Reshaping a nanobody against a CZB domain protein

The starting design is a nanobody that sits against helices and a loop of its target, a CZB domain-containing protein from a Polyangiaceae bacterium. All structures here are modeled, so every effect on binding is a prediction, not a measurement.

Target: MKVDDAIAAHSKWKQRLKAYVDGSSKEKLSCDVVGKDDQCDLGRWLHSNDAKKLGAKAAELIPAHAEFHRCAADIVRCADHGKKAEAESKLAMGKDFSVVSAKVVTMLSALRAIMP

Starting nanobody: QVQLVESGGGLVQAGGSLTLSCVASGRGFIIDAMGWFRQAPGKEREFVAAITWSSGSTNYADSVKGRFTISRDDAKNTVYLQMNSLKPEETAVYYCAAEVLDYGPSGNYYNFYWGQGTQVTVSS

Structure prediction before any mutation:
Amino acid sequence: MKVDDAIAAHSKWKQRLKAYVDGSSKEKLSCDVVGKDDQCDLGRWLHSNDAKKLGAKAAELIPAHAEFHRCAADIVRCADHGKKAEAESKLAMGKDFSVVSAKVVTMLSALRAIMP
Amino acid sequence: QVQLVESGGGLVQAGGSLTLSCVASGRGFIIDAMGWFRQAPGKEREFVAAITWSSGSTNYADSVKGRFTISRDDAKNTVYLQMNSLKPEETAVYYCAAEVLDYGPSGNYYNFYWGQGTQVTVSS
Repeated sequence: MKVDDAIAAHSKWKQRLKAYVDGSSKEKLSCDVVGKDDQCDLGRWLHSNDAKKLGAKAAELIPAHAEFHRCAADIVRCADHGKKAEAESKLAMGKDFSVVSAKVVTMLSALRAIMP
Repeated sequence: QVQLVESGGGLVQAGGSLTLSCVASGRGFIIDAMGWFRQAPGKEREFVAAITWSSGSTNYADSVKGRFTISRDDAKNTVYLQMNSLKPEETAVYYCAAEVLDYGPSGNYYNFYWGQGTQVTVSS
């Protein structure tokens, strides 16, 4: 797993979610699938033996990454239930998705410093 | 890339006022939102206030509502935080934050940037 690829992939989620919420996206997102933290490259790697060998920095990222996916799923759920204004509010800076997205990127950057 | 530079921090008496500013500079970006976070010694960095650039919509942490006001100057890529009725527990390093849409060869994507921080000290 390349950390820069994980950062890039997770940094694109806000654009994907904004497009989904405003109806400009043709993507079919499922809140159940989006909420699963073990189906992206980072999530699979975090639960691997290679990640466990990196110790606390990798272990701390697991719950933050899971929360990232939970927040994204909640936004998808709001959009699918016609709550566009609520979904837009949840994407704003300082709300849970934005806060945890920034936390994941920061933790990935710190992890880069200790990876071979 | 984007650089954020804070100013306006300093020492103020409890009950006093202070205005922070933060300028975003660089190339190839559109500001989506700017805001402020703070970190007191031994605590996690916490959200204070943000403003969505296109709409001007504001968002505040509950602890600062009614006392702090965030505003922007679009022409200067600058965000301001007016802090009134300051309390000693608001002593912290205040970090400017920006969510920007960066242009890239593979398309546009959001990035989150931090400033270096400015110290605010509220004396009793």

Numbering is sequential along each chain, without an antibody scheme. The nanobody's A33, F37, F47, A50, A97, E99 and F112 surround the target's loop residue M93, and its N59 hydrogen-bonds to that residue's backbone. Its D32 and E99 form salt bridges with target lysines, while its Y109 and Y110, in CDR3, lie along a helix. Each round makes substitutions in the running best, initially this nanobody.

Problem: Round 1 tries D to H at position 32, E to R at position 99 and Y to R at position 110. All three original residues contact target K14, the two acids through salt bridges. What follows?

Solution: Predicted binding is far weaker, with no reliable pose. Replacing acids and adding arginines beside a lysine probably turns attraction into repulsion.

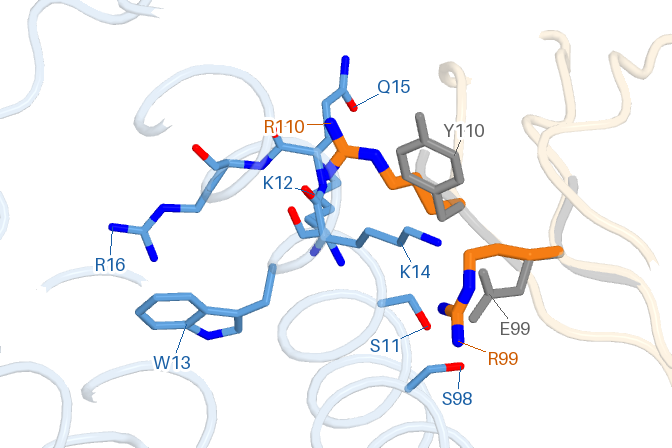
Arginines at 99 and 110 (orange) replace the old side chains (gray), overlaid on the earlier pose near target K14, Q15 and S98 (blue). The close-ups each come from a single predicted structure, whose polar contacts are dashed; the text goes by what most predictions agree on, which may be fewer bonds.

Problem: Binder L101 grazes target Q15, and Y109 rests on target K12. What comes of L to I at position 101 with Y to F at position 109?

Solution: Predicted binding is about the same. I101 makes no lasting contact, and F109 still meets K12, suggesting the tyrosine hydroxyl is dispensable.

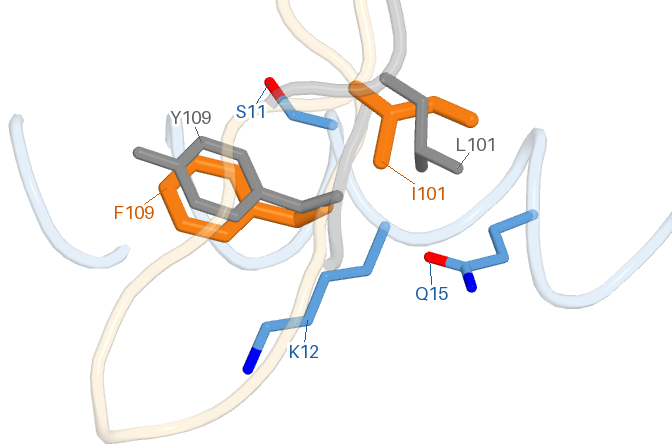
The substitutions at 101 and 109, with target S11, K12 and Q15.

Problem: Binder S106, in CDR3, has no consistent target contact. Does S to G at position 106 matter?

Solution: By the model, the design is about as likely to bind. Glycine also stays clear of the target.

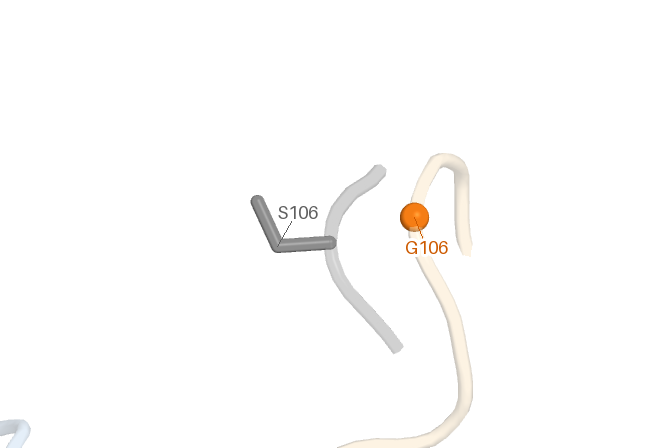
S to G at position 106, with no target residue close enough to draw.

Problem: Binder A33 touches target M93, E99 pairs with target K14, and Y110 covers target K14, Q15 and K18. How about A to L at position 33, E to M at position 99 and Y to L at position 110?

Solution: The variant is far less likely to bind, by the model, and cannot be placed confidently. Nonpolar side chains presumably cannot replace the charge pairing.

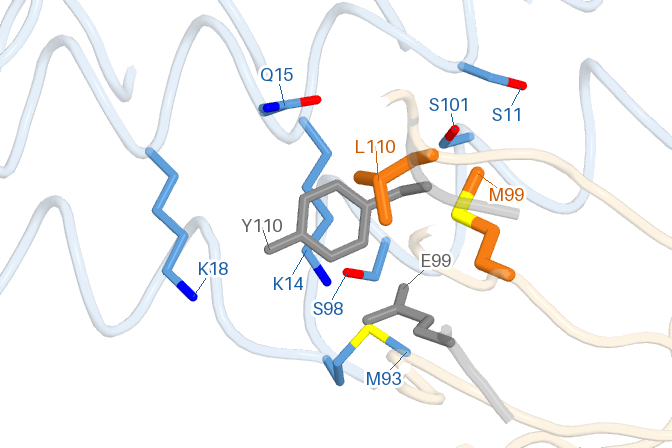
Methionine at 99 and leucine at 110, near target K14, K18 and M93.

Problem: In CDR1, D32 pairs with target K14 and K18, and G35 just reaches target M93. What do D to Q at position 32 and G to F at position 35 do?

Solution: Predicted binding weakens sharply, leaving the pose uncertain. Lost charge, crowding of M93, or both could be responsible.

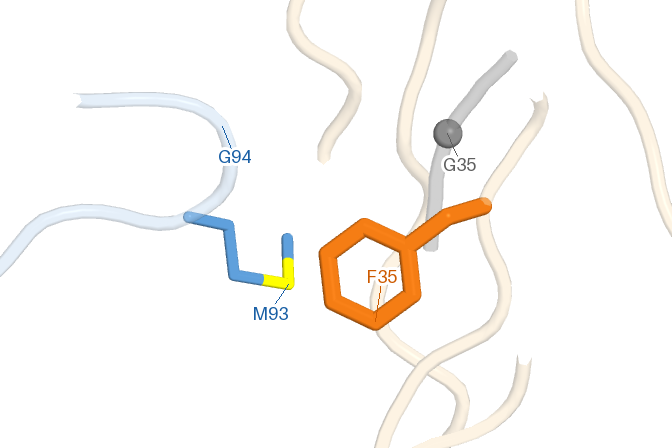
G to F at position 35, beside target M93 and G94.

Problem: Binder Y109 lies against target K12. What happens with Y to K at position 109?

Solution: Predicted binding hardly moves. K109 has no stable contact, while binder N59 gains one with target K95. The ring at 109 appears to contribute little.

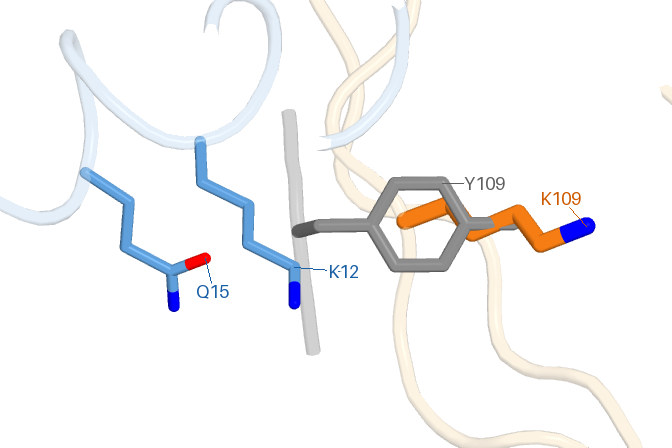
Y to K at position 109, near target K12 and Q15.

Problem: Binder A97 borders target M93. How does A to Y at position 97 fare?

Solution: Predicted binding is weaker, and no dependable pose emerges. Alanine probably leaves room for the methionine that a large ring would take away.

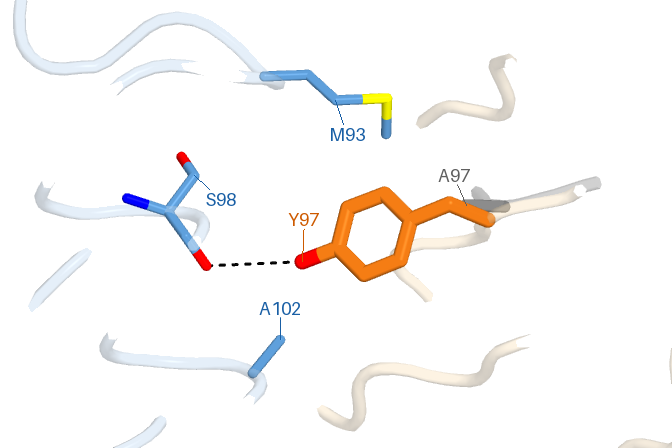
A to Y at position 97, with target M93, S98 and A102.

Problem: Take M to T at position 34, A to W at position 97 and E to F at position 99. The original residues all touch target M93, M34 only faintly, and E99 also engages target K14 and S98. Which way does this go?

Solution: The model makes binding less likely and leaves the pose unresolved. Extra bulk and a lost salt bridge are plausible causes.

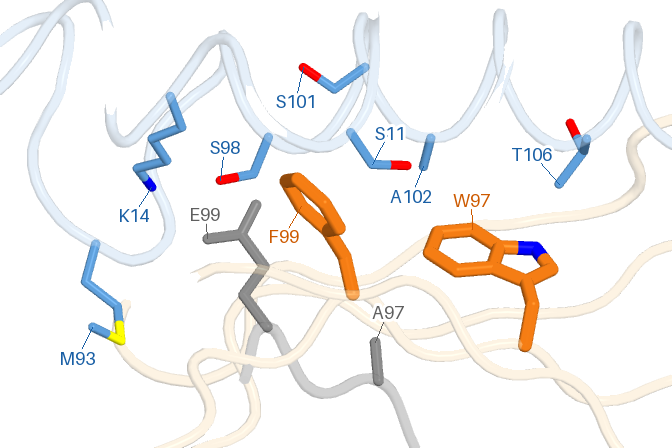
Tryptophan at 97 and phenylalanine at 99, near target K14, M93 and S98.

Problem: Still on the starting design, Y109 contacts target K12, and N111 skims target S11. What of Y to G at position 109 with N to F at position 111?

Solution: Predicted binding is stronger, and this becomes the running best. G109 only brushes the helix, F111 settles against S11, and binder Y110 gains a backbone-to-backbone hydrogen bond with S11. Glycine may let the loop approach while phenylalanine adds surface, but their shares cannot be separated.

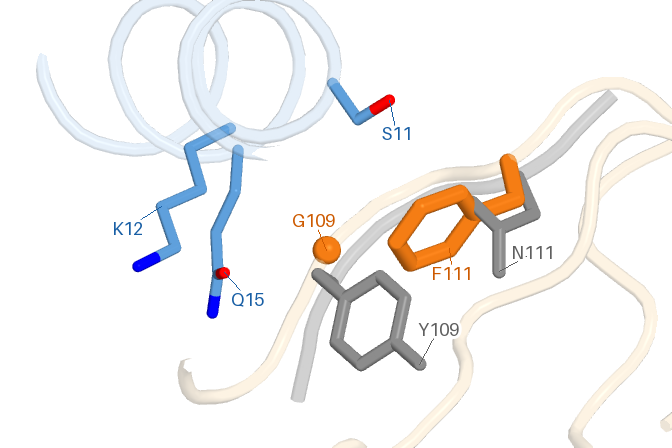
Glycine at 109 and phenylalanine at 111, beside target S11, K12 and Q15.

Problem: Binder A33 meets target M93, N108 grazes target K12 and Q15, and Y110 spans target S11, K14, Q15 and K18. What follows A to E at position 33, N to V at position 108 and Y to I at position 110?

Solution: Predicted binding is weaker. E33 gains a salt bridge to K14 and a hydrogen bond to the M93 backbone, V108 remains peripheral, and I110 loses K18. These contacts do not clearly explain the decline.

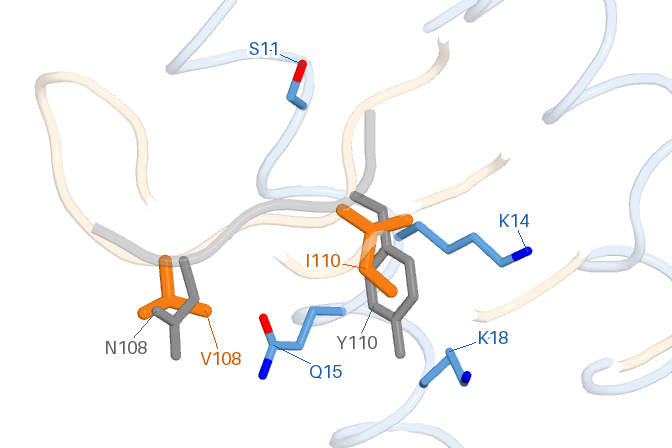
Valine at 108 and isoleucine at 110, near target K14, Q15 and K18.

Problem: Binder G35 and G107 lightly touch target M93 and K12, respectively, and N59 bonds to the M93 backbone. How do G to F at position 35, N to Q at position 59 and G to Y at position 107 fare?

Solution: Binding is far less likely, by the model, with no trustworthy pose. F35 recurs from round 5, making crowding a suspect, though the longer glutamine could also disrupt the hydrogen bond.

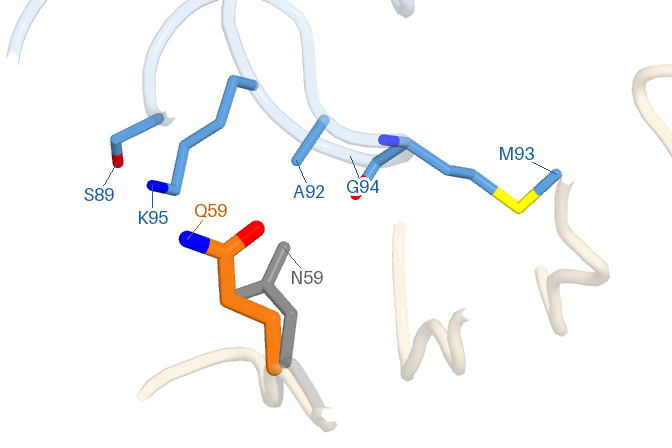
N to Q at position 59, overlaid on the earlier pose near target M93, G94 and K95.

Problem: Binder A33 lies on target M93, and Y110 along the target helix. What about A to E at position 33 and Y to I at position 110 on their own?

Solution: Predicted binding is essentially unchanged, so neither is kept. E33 pairs with target K14 and contacts target A92 and M93, but I110 misses target K18 and binder F112 leaves M93. Gains and losses may cancel.

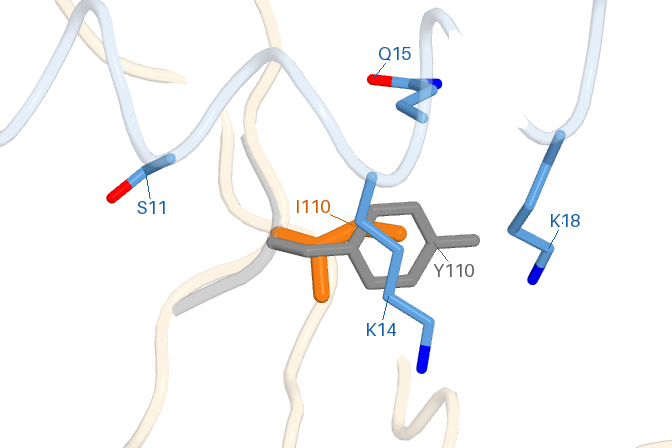
Y to I at position 110, with target S11, K14, Q15 and K18.

Problem: Binder S106 and N108 both skim target K12, and Y110 covers target K14, Q15 and K18. What results from S to G at position 106, N to V at position 108 and Y to I at position 110?

Solution: The design is more likely to bind, by the model, and all three enter the running best. G106 grazes target A8, V108 grazes K12, and I110 keeps the backbone bond to target S11 but loses K18. Binder F112 again leaves target M93. The contacts do not explain the gain. Each substitution has appeared before without an overall benefit, so loop shape may depend on the combination.

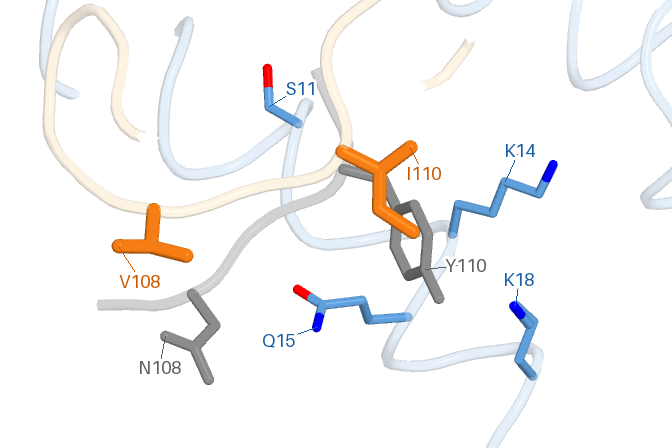
Valine at 108 and isoleucine at 110, beside target S11, K14 and Q15.

Problem: Binder G35 sits at the edge of target M93, and F112 rests on target A102. What do G to Q at position 35 and F to T at position 112 bring?

Solution: Predicted binding is much weaker, without a credible pose. Glutamine may intrude on the space for M93, while threonine gives up a broad nonpolar surface.

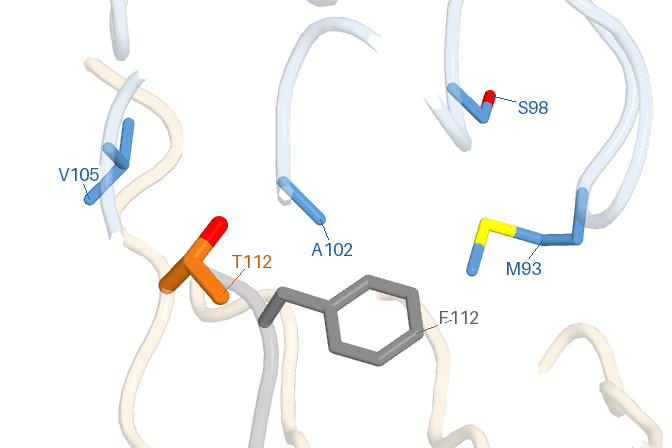
F to T at position 112, near target M93, A102 and V105.

Problem: Binder D32 pairs with target K14 and K18, V108 brushes target K12, and I110 lies on target K14 and Q15. How about D to N at position 32, V to N at position 108 and I to F at position 110?

Solution: The model finds binding far less likely. N32 scarcely reaches the lysines, binder F47 and E99 lose target M93, and E99 loses its bond to target S98, although F110 reaches K18 and binder F112 regains M93. Asparagine resembles aspartate but is neutral, so lost charge is a likely, though not isolated, cause.

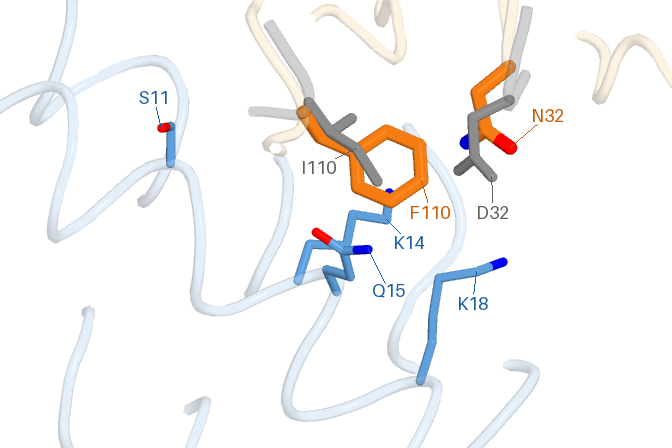
Asparagine at 32 and phenylalanine at 110, with target K14, Q15 and K18.

Problem: Binder G104, in CDR3, makes no lasting target contact. Does G to L at position 104 matter?

Solution: Predicted binding is stronger, giving a new running best. L104 nestles against target A8 and K12, binder V108 meets target Q15, and binder F112 returns to target M93. Leucine probably covers a nonpolar patch formed by the alanine and the lysine's hydrocarbon stem.

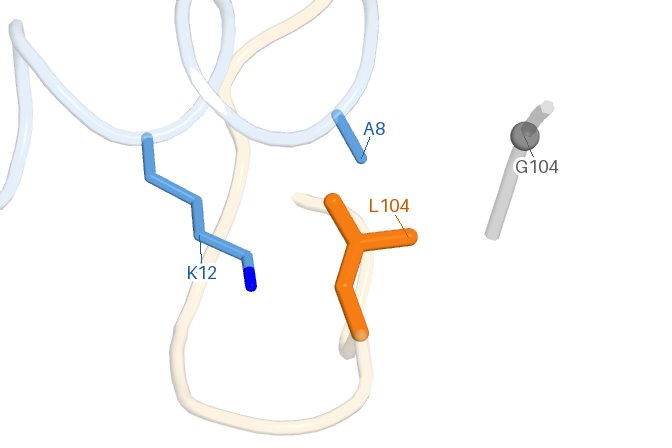
G to L at position 104, with the old binder overlaid on the new pose beside target A8 and K12.

Problem: Binder D32 bridges target K14 and K18, G107 grazes target K12, and F111 rests on target S11. What follows D to W at position 32, G to W at position 107 and F to T at position 111?

Solution: Predicted binding is far weaker, and placement is uncertain. Lost salt bridges, reduced packing and two bulky rings could each contribute.

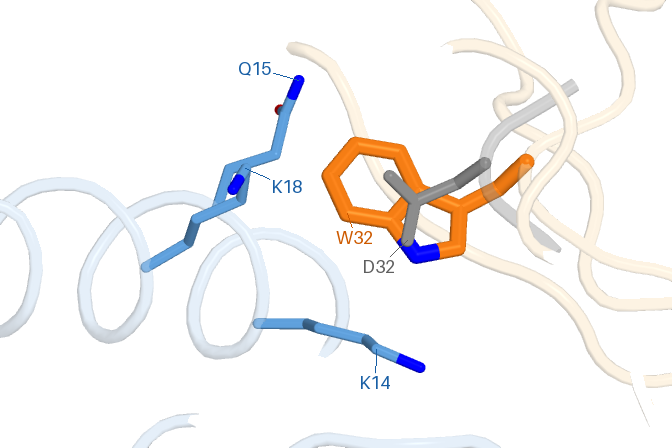
D to W at position 32, near target K14, Q15 and K18.

Problem: Binder E99 engages target K14, M93 and S98, and F112 touches target M93 and A102. What comes of E to A at position 99 with F to Y at position 112?

Solution: By the model, this variant is much less likely to bind, and it has no convincing pose. Alanine cannot make glutamate's polar bonds, and the added hydroxyl may suit its nonpolar neighbors poorly.

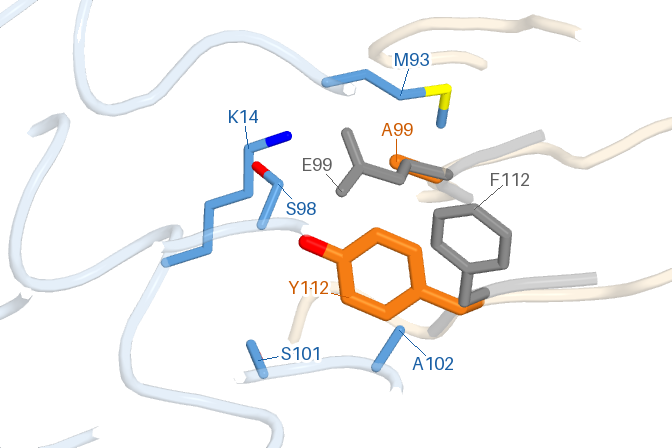
Alanine at 99 and tyrosine at 112, near target K14, M93, S98 and A102.

The overall best carries the six CDR3 substitutions of rounds 9, 13 and 16. Its predicted binding is far stronger than the start's, with moderate confidence in the modeled interface.

Final nanobody: QVQLVESGGGLVQAGGSLTLSCVASGRGFIIDAMGWFRQAPGKEREFVAAITWSSGSTNYADSVKGRFTISRDDAKNTVYLQMNSLKPEETAVYYCAAEVLDYLPGGVGIFFYWGQGTQVTVSS

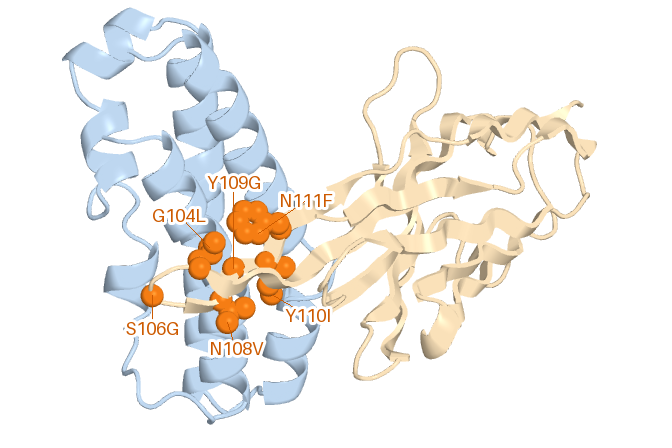
The final complex, with the target pale blue, the binder pale orange and the substituted side chains as orange spheres.

The predictions favor a binder that cradles target M93, with small residues at 33, 35, 50 and 97, aromatic walls at 37, 47 and 112, and N59 bonding to the target backbone. They favor acids at 32 and 99 facing target K14, with D32 also reaching target K18. Along that helix, they favor leucine at 104, the G109 and F111 pair, and the combination of G106, V108 and I110, with the backbone at 110 bonded to target S11.

They disfavor bulk at 35 or 97, loss of either acid and replacement of F112, although among these only position 97 is tested alone.